# Fitting a minibinder to a bacterial acetyltransferase

How does a small protein grip a surface where hydrophobic side chains, charged groups and the exposed backbone of a glycine-rich loop lie side by side? That is the problem posed by this site on a bacterial acetyltransferase (GNAT) domain-containing protein. All structures and outcomes here are predicted by a model, not measured.

The target sequence is: MMIYRELYLDEINPELFSNFQRRQNVTKCFRKVDGEWLIKDIAFVDDWAEQEYEELNEYLKNTITTNGLVVGAFVDGKLKGFASIEATLFGKHNQYMDLSNIHVSQDLRGKGIGKELFQRAKAYAKKHGAQKLYISAHSAIESQAFYRAMGCVEAEEYSKEHVEKEPCDCQLECRL

The 69-residue binder starts as: MEKKALEIIYKYVKAYYENNYGDSSEELAEAYEYLKEKNPDLANKFFGAAFFDKEELKEMLEILEKMIQ

Each mutant changes the binder and is compared with the baseline, the best design so far.

## The binder's second and third helices

Binder Phe47, in helix 3, only grazes target Ile141, Glu142 and Ala145. Would F47L give a better binder?

Yes, a far better one is predicted, and it becomes the baseline. Leu47 nestles against those same residues, and binder Phe52 gains contact with target Phe146. A smaller, branched side chain probably fits this target helix better than a rigid ring.

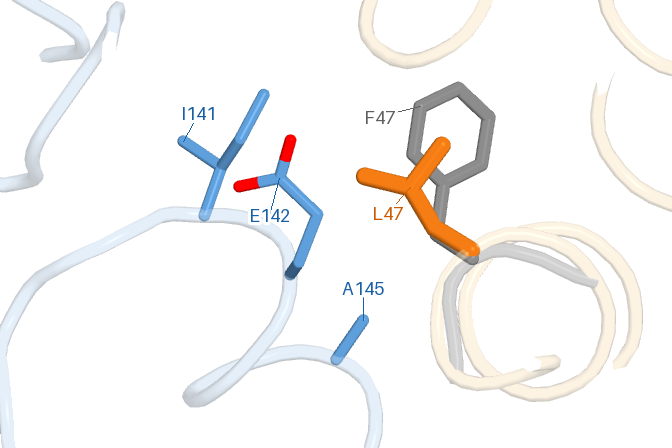
F47L, with the old side chain in gray, the new one in orange, and target Ile141, Glu142 and Ala145 in blue. Dashes in these pictures mark polar contacts in a single prediction; the text follows the consensus of the predictions, so the two can differ.

Binder Tyr32, in helix 2, rests against Ile39 on a target strand. Does Y32V gain or lose affinity?

It loses a great deal of predicted affinity, and the model finds no reliable placement for it. Valine may be too short to fill the ring's space, and it is less suited to a helix.

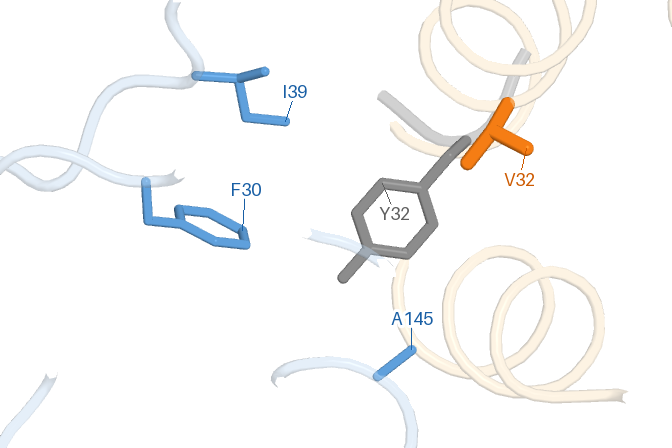
Y32V beside target Phe30, Ile39 and Ala145.

Binder Ala29 touches target Lys28, while binder Asn44 lies against target Ala145, Arg148 and Ala149. What happens to binding with A29I and N44I together?

Predicted binding drops sharply, leaving no dependable structure. The branched side chains may crowd close-fitting surfaces, but neither change can be blamed alone.

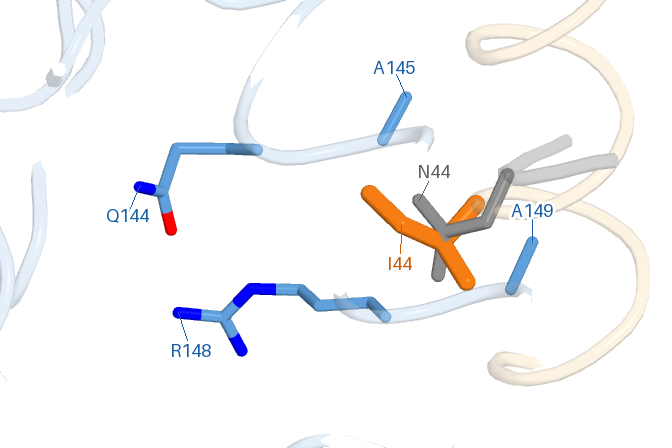
N44I beside target Gln144, Ala145, Arg148 and Ala149.

Binder Glu26, in helix 2, leans on target Lys28. Is binding stronger or weaker with E26S?

Neither: it is predicted to be about equal, so the baseline stands. Serine hardly reaches the lysine, suggesting that the glutamate's contact is worth little overall.

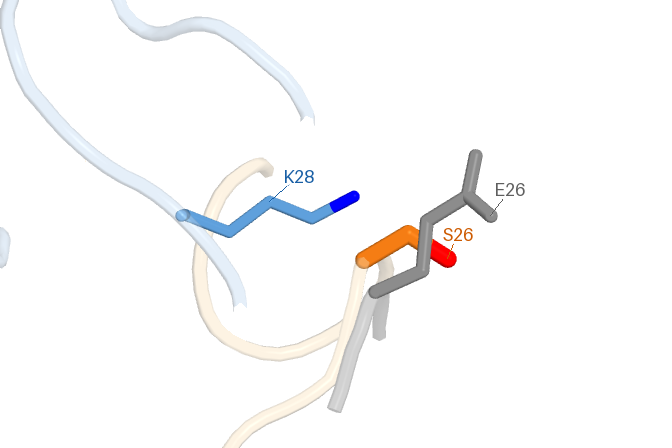
E26S beside target Lys28.

## Around the target's lysines

Binder Lys54, in helix 4, sits near another positive charge, target Lys111. Would K54L make a better binder?

No, the prediction is far worse, with no trustworthy binding arrangement. The contacts do not explain this, since removing a repulsion would ordinarily help.

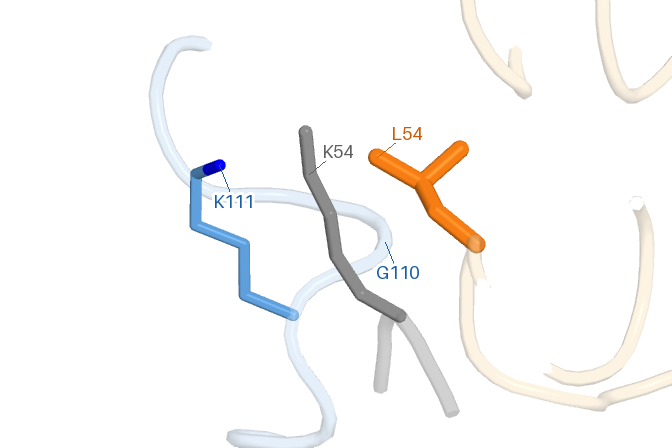
K54L beside target Gly110 and Lys111.

Binder Glu56, also in helix 4, lies against target Lys115 and forms a salt bridge with it. Does E56D gain or lose affinity?

It gains predicted affinity and joins the baseline. Asp56 gives up the packing but keeps the bridge, and binder Asp53 now pairs with the same lysine. The shorter acid may let that lysine settle between both aspartates.

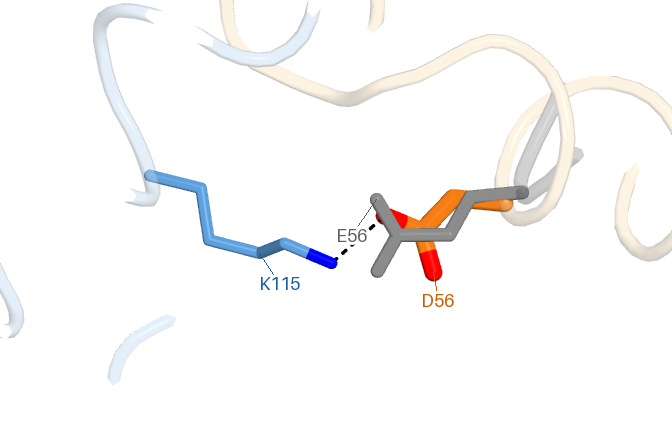
E56D beside target Lys115.

Binder Asp23, in a loop, has no lasting target contact, and binder Glu26 now sits near the like-charged target Asp41. What happens with D23E and E26F?

Predicted binding increases, and both changes carry forward. Glu23 still has no steady partner, while Phe26 spreads across target Thr27, Lys28, Asp41 and Ala43. Binder Ser24 gains a backbone hydrogen bond to target Asn25, and binder Tyr32 leaves target Ile39. Trading repulsion for ring packing is a plausible reason, though this mutant cannot separate the two changes.

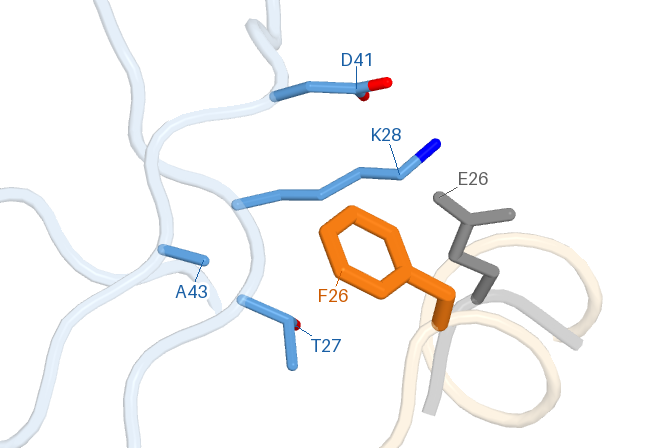
E26F beside target Thr27, Lys28, Asp41 and Ala43.

Binder Glu30, in helix 2, just brushes target Lys28. Is E30D stronger or weaker?

The model rates it about equal, and it is not kept. Asp30 forms a salt bridge with the lysine, but the cost of shedding water may offset the attraction.

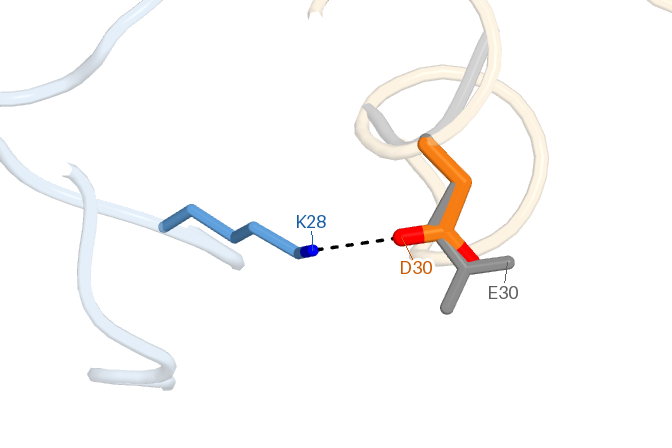
E30D beside target Lys28.

## The target's loops and flanking helices

Binder Asn19, in a loop, hydrogen-bonds to target Lys111. Binder Phe51, in helix 3, presses on target Val104, Gly114 and Phe146, with a backbone hydrogen bond to target Lys115. What do N19G and F51Y do to binding?

Predicted binding stays put, as does the baseline. Gly19 only skims the lysine, while Tyr51 preserves the old ring's contacts. The site appears to tolerate an added hydroxyl.

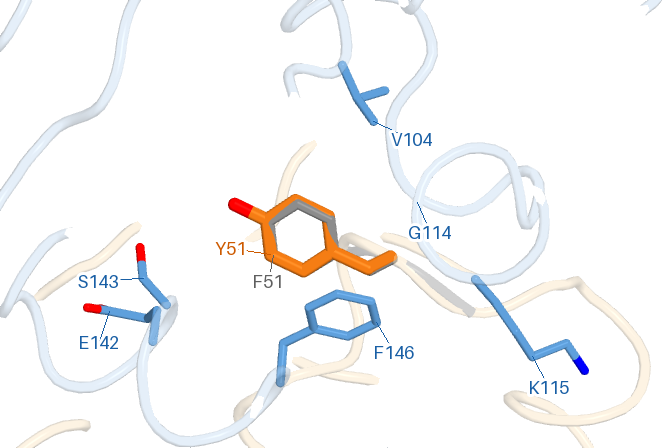
F51Y beside target Val104, Gly114, Lys115, Glu142, Ser143 and Phe146.

Binder Phe51 holds those same contacts, and binder Leu57, in helix 4, touches target Gly110. Does combining F51G and L57H gain or lose affinity?

It loses heavily in the prediction, and the complex becomes uncertain. Removing the ring probably leaves a hydrophobic gap, though the more polar histidine could also contribute.

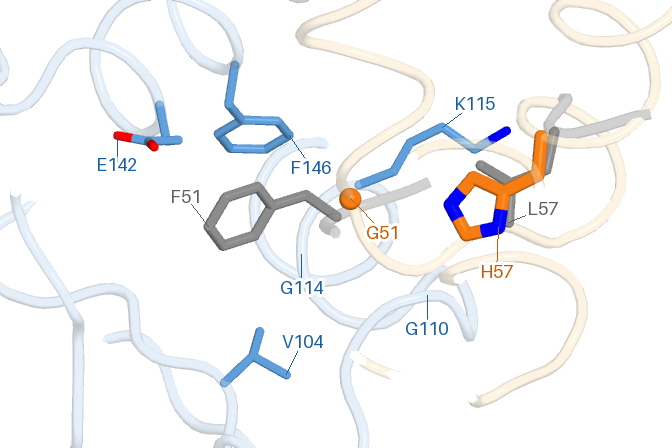
F51G and L57H, laid onto the earlier design's pose, with target Val104, Gly110, Gly114, Lys115, Glu142 and Phe146.

Binder Phe26 covers target Thr27, Lys28, Asp41 and Ala43. What follows from F26P?

Predicted binding decreases, so phenylalanine stays. Proline keeps only a faint contact with target Thr27, and the surroundings rearrange: binder Tyr32 regains target Ile39, for example, while binder Asn19 loses its hydrogen bond to target Lys111. This suggests that the ring's packing matters, although proline may also distort the backbone.

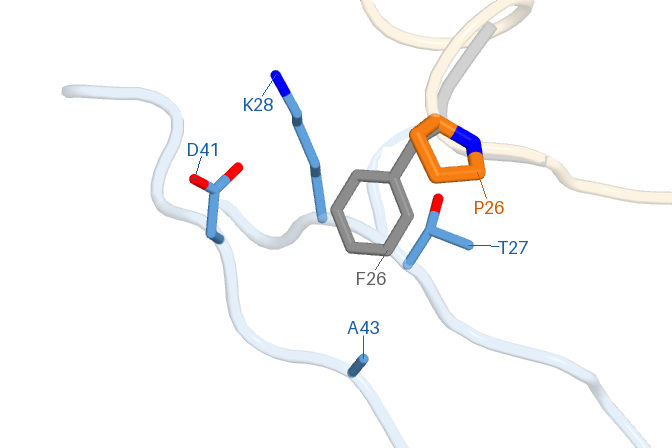
F26P beside target Thr27, Lys28, Asp41 and Ala43.

Binder Gly48, in helix 3, scarcely meets target Glu142, Ala145 and Phe146. Is G48A stronger or weaker?

Neither, by the model's estimate, and glycine stays. The new methyl tucks against target Ala145 and Phe146, but binder Phe52 loses target Phe146 and binder Asp53 loses its bridge to target Lys115. The gains and losses may cancel.

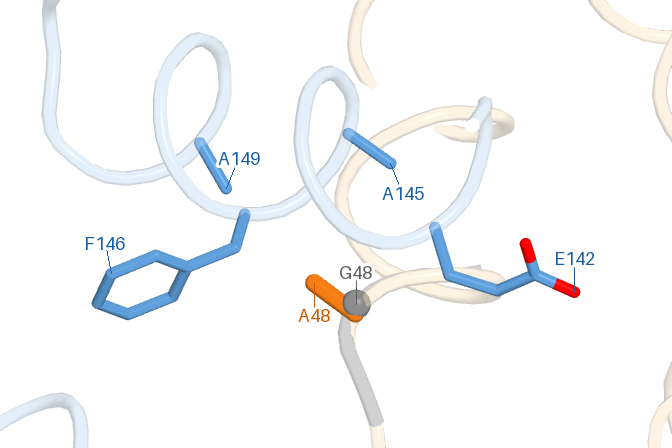
G48A beside target Glu142, Ala145, Phe146 and Ala149.

Binder Tyr32 now rests on target Ile141, and binder Asp53, in a loop, pairs with target Lys115. Would Y32L with D53H give a better binder?

No, a far worse one is predicted, with no credible docking. Losing the ring, the negative charge or both could be responsible.

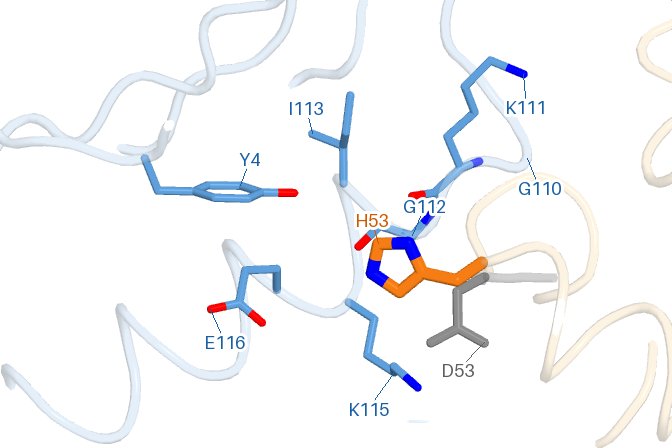
D53H, laid onto the earlier design's pose, with target Tyr4, Gly110, Lys111, Gly112, Ile113, Lys115 and Glu116.

Binder Asn19 hydrogen-bonds to target Lys111, and binder Gly48 lightly touches the target helix around Ala145. Does pairing N19G with G48A gain or lose affinity?

Neither: predicted affinity is essentially unchanged, and the baseline holds. Gly19 has no stable contact, and Ala48 makes the same trade as before. The asparagine's hydrogen bond appears dispensable.

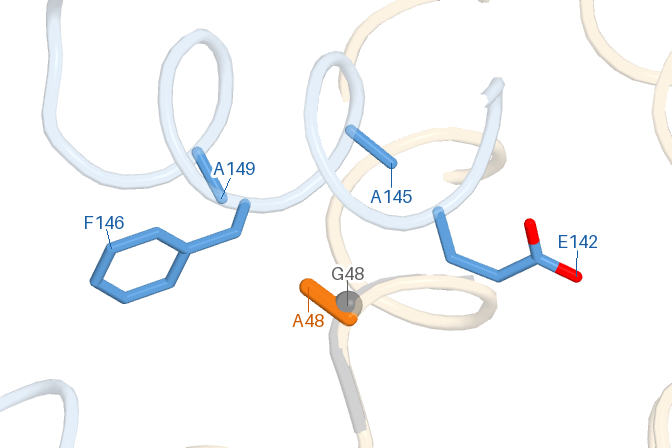
G48A with target Glu142, Ala145, Phe146 and Ala149.

Binder Leu57 lies against target Gly110. What happens with L57I?

Modelled binding stays about level, and leucine remains. Isoleucine makes the same contact, so either shape seems able to cover this patch of backbone.

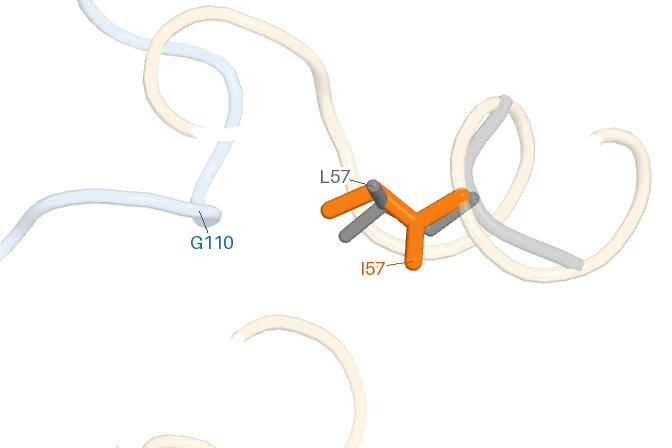
L57I beside target Gly110.

Binder Tyr21, in a loop, both leans on and hydrogen-bonds to target Gln106. Is Y21V stronger or weaker?

It is predicted to be about equal and is not adopted. Valine hardly touches the glutamine, which suggests that this contact adds little.

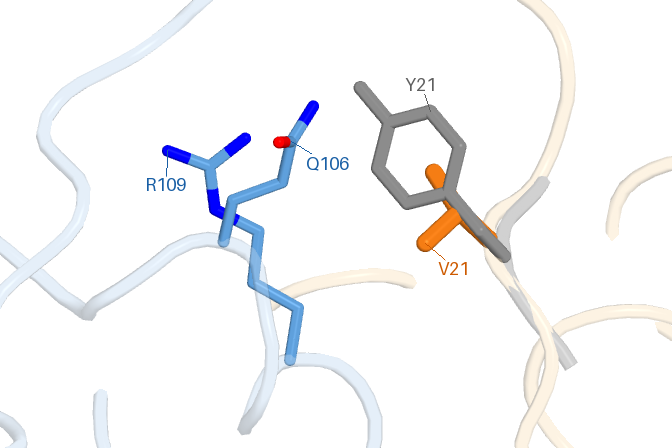
Y21V beside target Gln106 and Arg109.

Binder Phe52, in the loop after helix 3, sits against target Lys115, Phe146, Ala149 and Met150, while its backbone hydrogen-bonds to that of target Lys111 and Gly112. Would F52L give a better binder?

No, a worse one is predicted. Of those contacts, Leu52 retains only the bond to target Gly112. The larger ring probably both fills this hollow and steadies the backbone pairing.

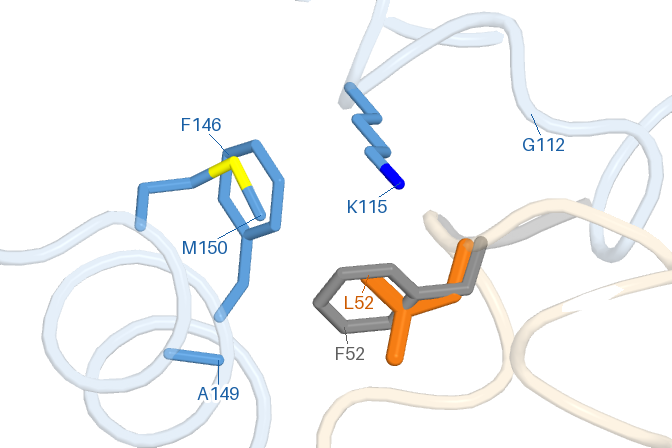
F52L beside target Gly112, Lys115, Phe146, Ala149 and Met150.

## The whole interface

The best design carries D23E, E26F, F47L and E56D, and is predicted to bind far better than the starting one.

Its sequence is: MEKKALEIIYKYVKAYYENNYGESSFELAEAYEYLKEKNPDLANKFLGAAFFDKEDLKEMLEILEKMIQ

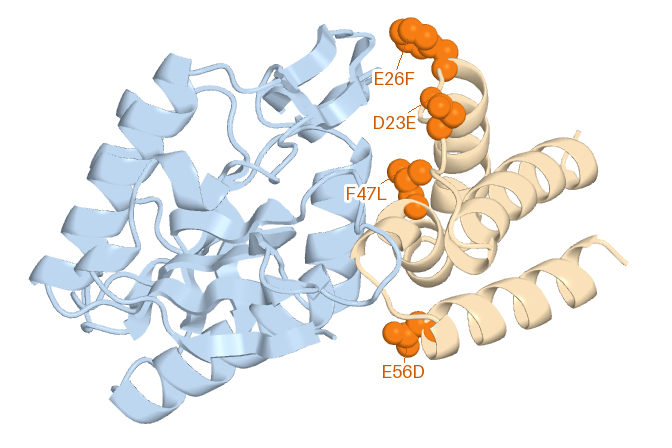
The final complex, with the target in pale blue, the binder in pale orange and the side chains that differ from the start as orange spheres.

What does this target want from a binder? The predictions favor a closely fitted hydrophobic center: leucine at binder position 47, an aromatic ring at 51 and phenylalanine at 52, with the backbone of positions 50 to 52 hydrogen-bonded along the target's glycine-rich stretch. Around it, they favor binder Phe26 and Tyr32, and aspartates at 53 and 56 facing target Lys115.

They disfavor valine at binder position 32, leucine at 52 or 54, and proline at 26. The pairs A29I with N44I, F51G with L57H, and Y32L with D53H also fare badly, though the blame within each is unresolved. Binder positions 19, 21, 30, 48 and 57 accept some changes without predicted benefit, so an extra contact alone is no reason to expect tighter binding.